The target was Modifier of suppressor tRNAs, from Gualtarvirus, possibly a single domain of it: MLKENEKYIINGEEYTFTVDVDTSGMFSNPVALFSNGDKIIKVVYSRLSREYYFSEPIDFNIEYSSYGWRHAN

The starting binder was a nanobody, numbered here sequentially along its chain: QVQLVESGGGSVQAGGSLRLSCAASGQTSSILVLGWFRQAPGKEREGVAALIRSSGRTYYADSVKGRFTVSLDNAKNTVYLQMNSLKPEDTALYYCAAIVLLGQDSSPGDGWDYWGQGTQVTVSA

Backbone model:
């Protein structure tokens, strides 16, 4: 599981992970944020479509599970 | 930045119909999902319908399936909610909302970044 305020390497740069409030229901969409002070990368999991949307392409395999956001692989 | 403005609310008798509109302006190319929510007095806000902009796919709360239809006019950046066979329990303040991919615009909670001010729908028995 990804841990809030821990650091991860994405596209060759270090980012701090932030997670939104725990959410449920089909109209709630989990959001993961990664910040390096200059830029924010946003990942949205749509519970409606079961698809992931990214603010930019990333080399970090991420997924949302019932236990939170995780690095897949 | 995205601005959302709802219109089309009003009073109607049970069994009637209304069509709500939500005009989007600003950086509308960043919008991924457009949705309708409602909140009755003393109740929690609940999702009603949503449309995925890229695919045109639509989703509905069980309580409105078969009665409500969400649609999008891309040329006008306007999403609609057609509400048929209205019931008194549909009485609520109806909000338009949008999910966008602008990282700095992220909001807490359920992932919906921008909200309209709402339009009132009142259904009398």
């Amino acid at each position: 599981m990804l841990k809030e305020n821990e650091k991860y390497i994405i596209n060759g740069e270090e980012y701090t992970f932030t997670v939104d409030v725990d959410t449920s229901g089909m109209f709630s969409n989990p959001v993961a944020l990664f910040s390096n002070g200059d830029k924010i990368i946003k990942v949205v999991y749509s519970r409606l479509s079961r698809e992931y949307y990214f603010s930019e392409p990333i080399d970090f395999n991420i997924e949302y599970s019932s236990y939170g956001w995780r690095h897949a692989n | 930045q995205v601005q959302l403005v709802e219109s089309g609310g009003g009073s109607v008798q049970a069994g009637g119909s209304l069509r709500l509109s939500c005009a989007a302006s600003g950086q509308t190319s960043s919008i991924l999902v457009l949705g309708w929510f409602r909140q009755a007095p003393g109740k929690e806000r609940e999702g009603v319908a949503a449309l995925i902009r890229s695919s045109g796919r639509t989703y509905y709360a069980d309580s409105v399936k078969g009665r409500f239809t969400v649609s999008l006019d891309n040329a006008k950046n306007t999403v609609y909610l057609q509400m048929n066979s209205l019931k008194p329990e549909d009485t609520a303040l109806y909000y338009c909302a949008a999910i966008v991919l602008l990282g700095q615009d992220s909001s807490p909670g359920d992932g919906w970044d921008y909200w309209g001010q709402g339009t009132q729908v009142t259904v009398s028995a």

The site on the target combined strand residues, including Leu33, Lys42, Val44 and Tyr53, with loops carrying Phe27, Asn29 and Leu48. The nanobody met it mostly through CDR3, with help from CDR1, CDR2 and framework Phe37. Every structure and effect here was computed, by comparing modelled complexes, and none was measured.

We began with Ile52Asn/Asp110Gly. In CDR2, Ile52 grazed the target's Ser46 and Tyr53; in CDR3, Asp110 lay against its Ser28 and made backbone hydrogen bonds with Asn29. Predicted affinity was far lower, and no reliable pose emerged. A flexible glycine may have loosened that backbone pairing, though either mutation could have been responsible.

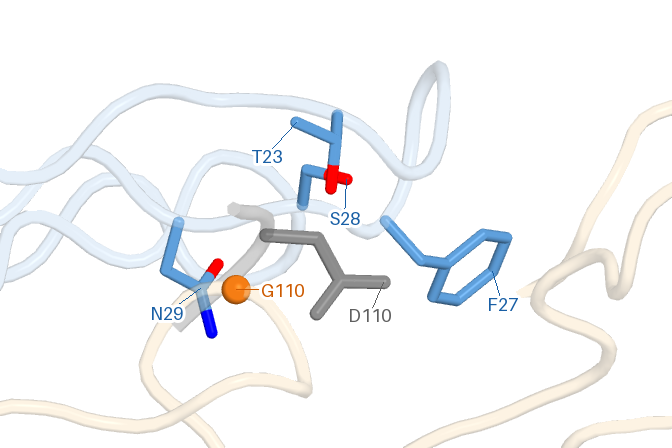
Asp110Gly near the target's Phe27, Ser28 and Asn29, with the old side chain gray, the new one orange and target residues blue. Here and below, any dashes link polar atoms that lie close in one sampled model; the discussion ignores those that don't recur across predictions.

Next came Leu32Ala/Gly103Lys. CDR1's Leu32 rested on the target's Tyr53, and CDR3's Gly103 just reached its Ile40 and Lys42. The mutant was predicted to bind more weakly, with an uncertain placement. Alanine offers a ring less surface, and a lysine beside Lys42 might be repelled.

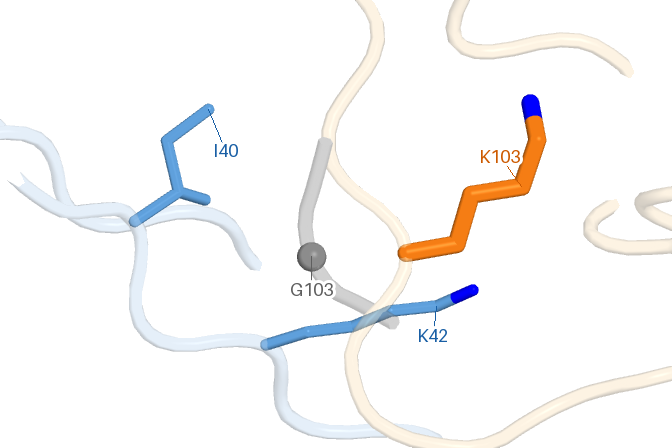
Gly103Lys, overlaid on the earlier pose, near the target's Ile40 and Lys42.

Val100Glu/Ser106Asp changed two CDR3 residues that hydrogen-bonded to the target's Lys42, Val100 through its backbone; Ser106 also touched the target's Leu33. The pair was predicted to impair binding, and the pose was unresolved. Acids near a lysine look attractive, but burying them beside nonpolar residues may have cost more.

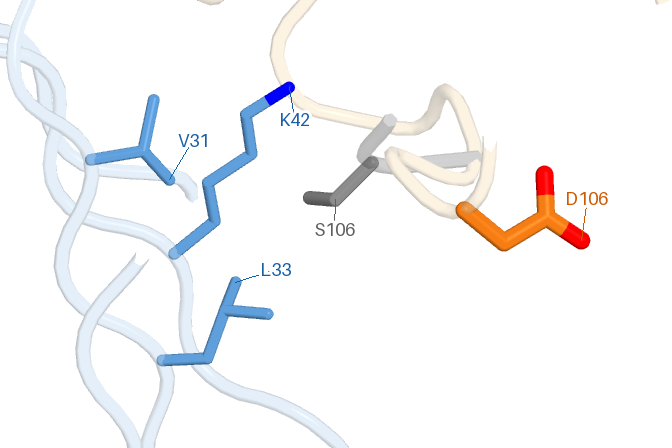
Ser106Asp, overlaid on the earlier pose, with the target's Val31, Leu33 and Lys42.

Leu101Tyr replaced a CDR3 leucine nestled against the target's Tyr53 and Phe54. Predicted affinity fell, without a dependable pose. Perhaps the rigid ring fitted less well than a branched aliphatic chain.

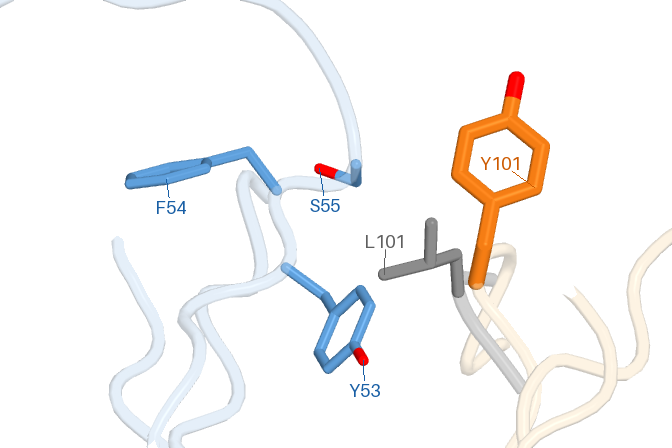
Leu101Tyr, overlaid on the earlier pose, beside the target's Tyr53, Phe54 and Ser55.

In Gly109Leu/Asp113Thr, both in CDR3, the glycine had brushed the target's Val21 and Thr23, and the aspartate had formed a salt bridge with its Lys42. This mutant was predicted to bind far more weakly and could not be placed reliably. Losing the charge pair was a plausible cause, as was crowding by leucine.

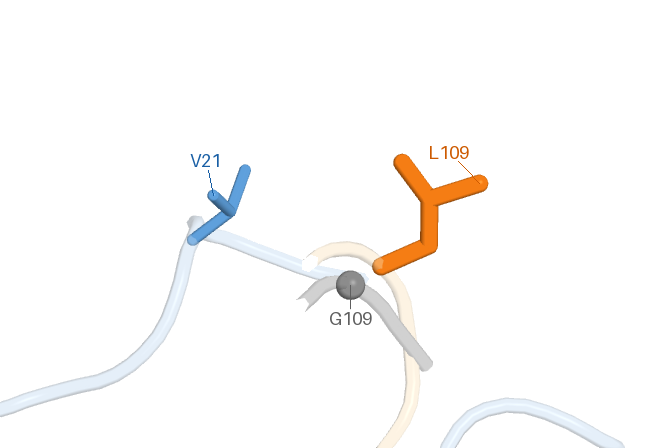
Gly109Leu, overlaid on the earlier pose, near the target's Val21.

Tyr59Phe removed the hydroxyl from a CDR2 ring that leaned on the target's Leu48. It was predicted to diminish binding, leaving the pose in doubt. The original contacts did not explain why.

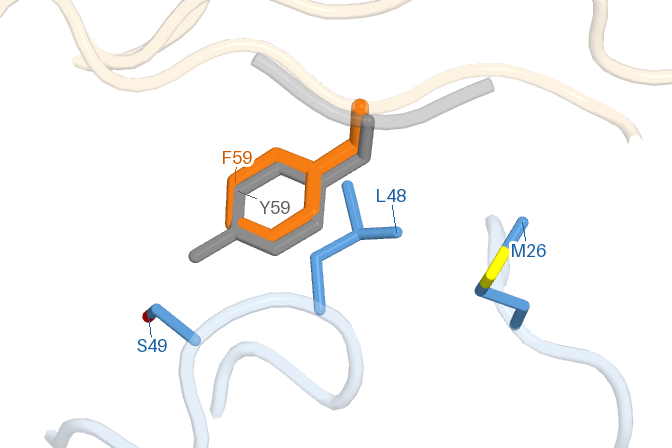
Tyr59Phe beside the target's Met26, Leu48 and Ser49.

Leu32Ile/Gly103Tyr returned to the leucine on the target's Tyr53 and the glycine at the edge of its Ile40 and Lys42. The mutant was predicted to bind more tightly and replaced the starting design as the current lead. Ile32 kept the Tyr53 contact, while Tyr103 spread over the target's Leu33, Ile40 and Lys42. Elsewhere, binder Asp110 gained a hydrogen bond to Thr23, and binder Ile99 lost Val44. Covering nonpolar surface with a ring probably helped, although neither mutation was tested alone.

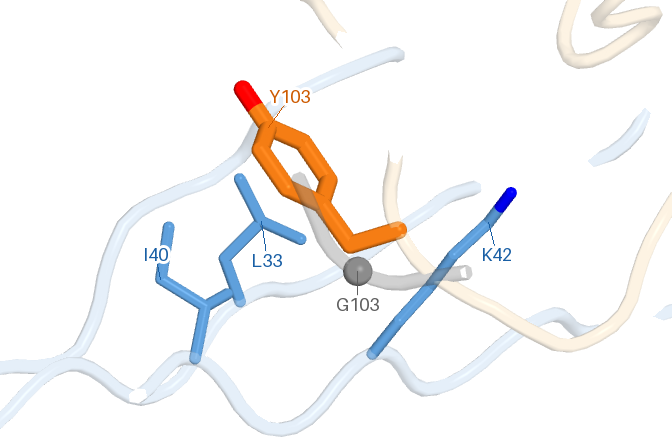
Gly103Tyr with the target's Leu33, Ile40 and Lys42.

On that lead came Tyr59Ile/Ser106Arg. Tyr59 now touched the target's Leu48 and Ser49, whereas Ser106 had no stable partner. Predicted affinity dropped sharply, and no trustworthy pose remained. Isoleucine may have been a poor substitute for a flat ring, or arginine may have been unwelcome near the target's Lys42.

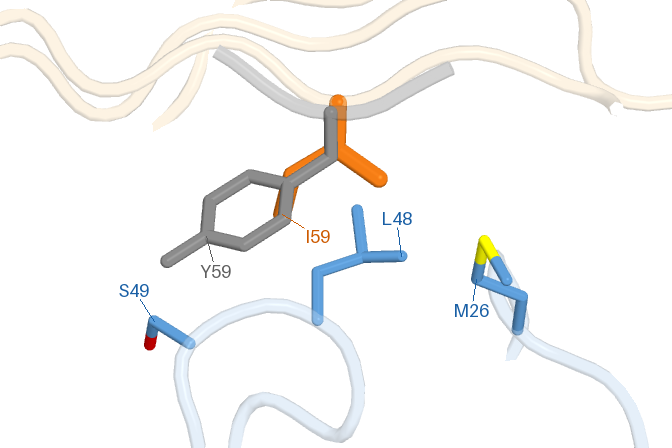
Tyr59Ile near the target's Met26, Leu48 and Ser49.

Leu101His altered the leucine lying on the target's Tyr53. It was predicted to impair binding severely, with no clear placement. A polar ring presumably suited this hydrophobic contact poorly.

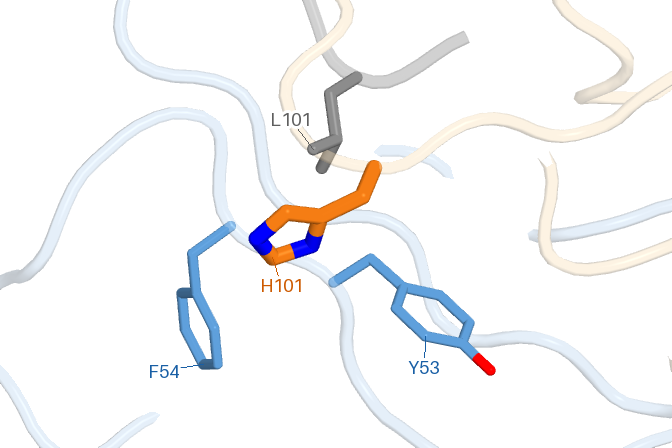
Leu101His beside the target's Tyr53 and Phe54.

Leu101Glu put an acid in place of the same Tyr53-facing leucine. Predicted affinity was much lower, and the pose was again uncertain. A carboxylate would probably pay heavily for shedding water against an aromatic surface.

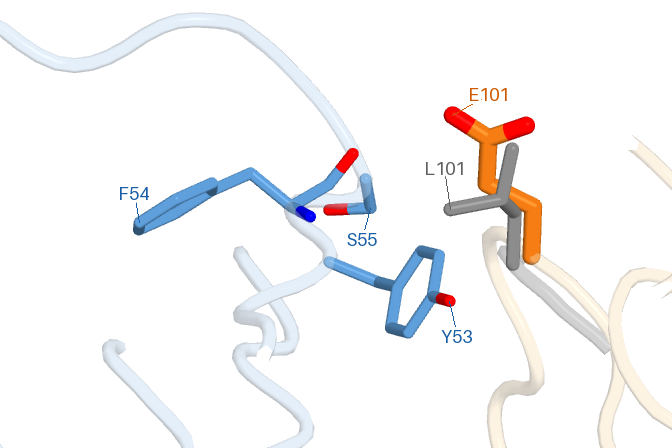
Leu101Glu, overlaid on the earlier pose, with the target's Tyr53, Phe54 and Ser55.

Tyr59Phe/Ser107Thr changed the ring on the target's Leu48 and Ser49, along with a CDR3 serine that skimmed its Asp20 and Val21. Predicted affinity was essentially unchanged, so the current lead stayed. Phe59 held both contacts, and Thr107 found no lasting partner. In this background, the hydroxyl at 59 seemed dispensable.

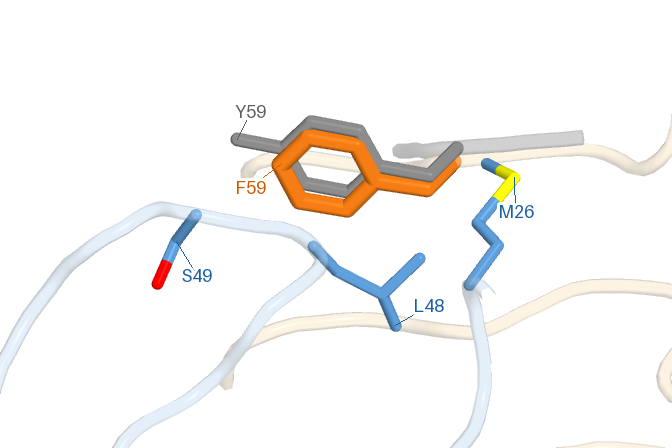
Tyr59Phe with the target's Met26, Leu48 and Ser49.

Val33Ile added one carbon to a CDR1 residue that had no consistent contact with the target. It was predicted to boost binding and joined the current lead. Ile33 lightly touched the target's Ser46 and Tyr53, so it may have filled a small gap or steadied the neighboring loops.

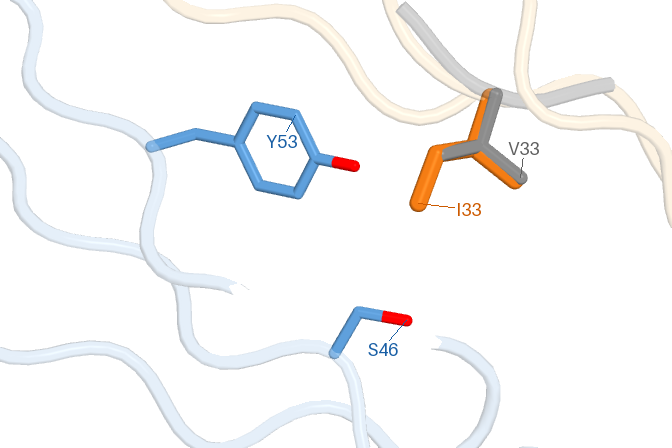
Val33Ile near the target's Ser46 and Tyr53.

Then came Tyr59Phe/Ile99Val, with Tyr59 still on the target's Leu48 and Ser49 and CDR3's Ile99 against its Asn29. The pair was predicted to improve binding, and both mutations entered the current lead. Phe59 preserved its contacts, while Val99 sat on the target's Val44 instead. Binder Arg57 gained contact with Ser49, and binder Asp110 lost its bond to Thr23. Since Tyr59Phe had not helped before, the smaller valine may have let the loop settle, but it was never tested alone.

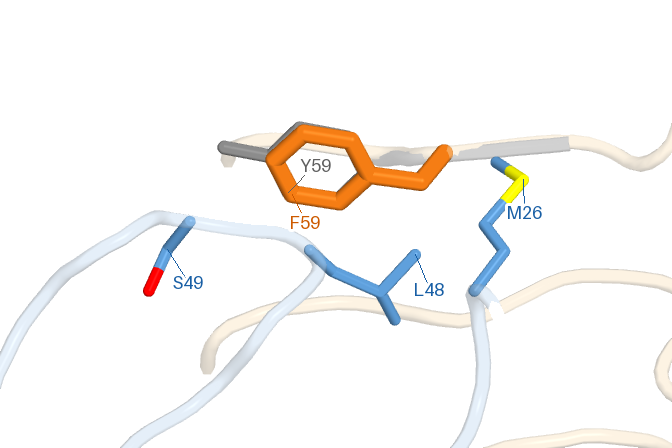
Tyr59Phe alongside the target's Met26, Leu48 and Ser49.

Leu101Arg/Asp113Arg replaced the leucine, by now touching the target's Tyr53, Phe54 and Ser55, and the aspartate paired with its Lys42. The mutant was predicted to bind much more weakly. The pose shifted, and neither arginine held a stable contact. Binder Ser107 gained a backbone hydrogen bond to Lys42, but CDR2 lost its contacts with Ser49 and the salt bridge from its Arg57 to the target's Glu51. Giving up both a hydrophobic anchor and a complementary charge probably dislodged the nanobody.

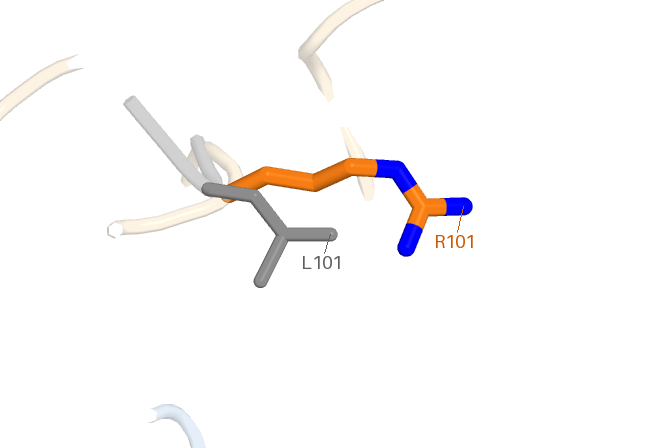
Leu101Arg, with the old binder overlaid on the new pose and no target residue close enough to draw.

Leu102Ala/Asp110Glu involved two CDR3 residues whose backbones hydrogen-bonded to the target, at Lys42 and Asn29 respectively. Predicted affinity was far lower, with no convincing pose. Backbone bonds can survive a substitution in principle, so these side chains may have helped hold the loop's shape.

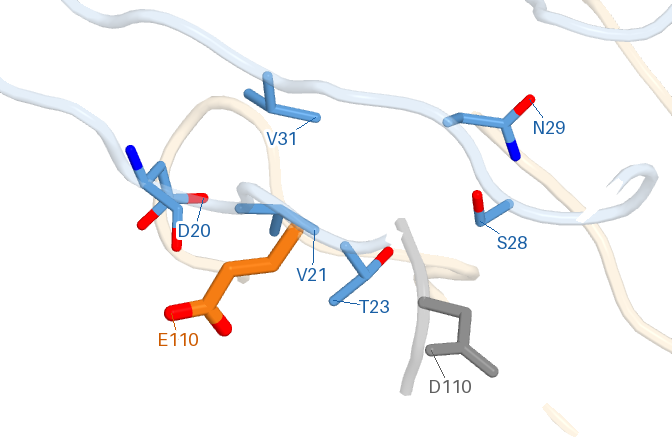
Asp110Glu, overlaid on the earlier pose, near the target's Thr23, Ser28 and Asn29.

Phe59Leu exchanged the ring on the target's Leu48 and Ser49 for an aliphatic chain. This was predicted to diminish binding greatly. The nanobody shifted, with Leu59 meeting the target's Met26, Phe27 and Leu48, and both it and binder Arg57 left Ser49. Hydrophobicity alone apparently could not replace the ring's shape.

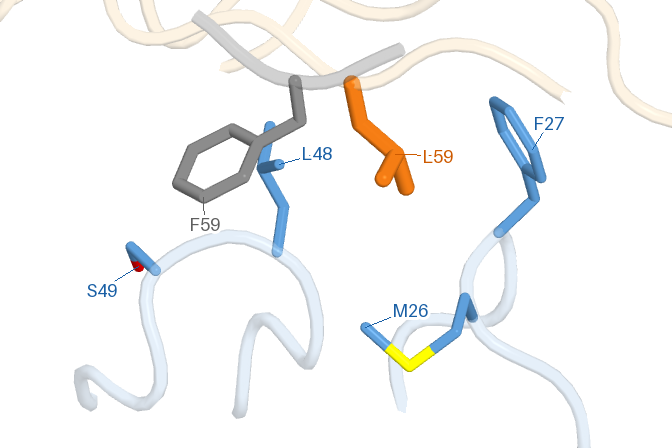
Phe59Leu among the target's Met26, Phe27, Leu48 and Ser49.

In Ile52Thr/Leu101Trp, the isoleucine had been resting on the target's Ser49 and Tyr53, and the leucine on its Tyr53, Phe54 and Ser55. The mutant was predicted to bind far more weakly, and its position was unresolved. Threonine may have given up nonpolar contact, while tryptophan was probably too bulky.

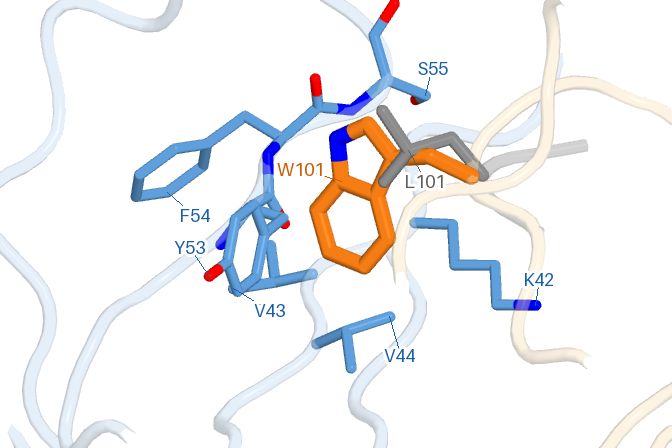
Leu101Trp, overlaid on the earlier pose, near the target's Val44, Tyr53, Phe54 and Ser55.

The best design overall therefore carried Leu32Ile/Val33Ile/Tyr59Phe/Ile99Val/Gly103Tyr. It had a confidently modelled interface and was predicted to bind far more tightly than the start: QVQLVESGGGSVQAGGSLRLSCAASGQTSSIIILGWFRQAPGKEREGVAALIRSSGRTFYADSVKGRFTVSLDNAKNTVYLQMNSLKPEDTALYYCAAVVLLYQDSSPGDGWDYWGQGTQVTVSA

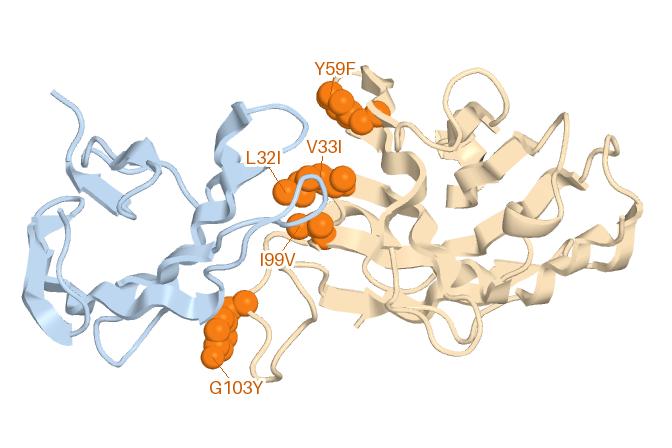
The final complex, with the target pale blue, the binder pale orange and side chains that differ from the start as orange spheres.

So what did this target want? The predictions favored aliphatic side chains around its Tyr53: binder Ile32, Ile33, Ile52 and especially Leu101, where no aromatic or charged replacement was tolerated. They favored an aromatic ring at binder position 59 against Leu48 and Ser49. The best design also placed Tyr103 over the target's Leu33 and Ile40, set a compact Val99 on its Val44, and retained Phe37 and Ala50 against its Phe27.

On the polar side, the predictions favored keeping binder Asp113 opposite Lys42 and binder Arg57 opposite Glu51. Backbone hydrogen bonds ran from binder Val100 and Leu102 to Lys42 and from Asp110 to Asn29, while binder Trp112 bonded to the backbone of Phe27. The changes to avoid, by these predictions, were an aliphatic residue at 59 and rings or charges at 101. With less certainty, since they were tried only in pairs, the same went for polar residues at 52, new charges at 100, 103 or 106, and replacing either Asp110 or Asp113.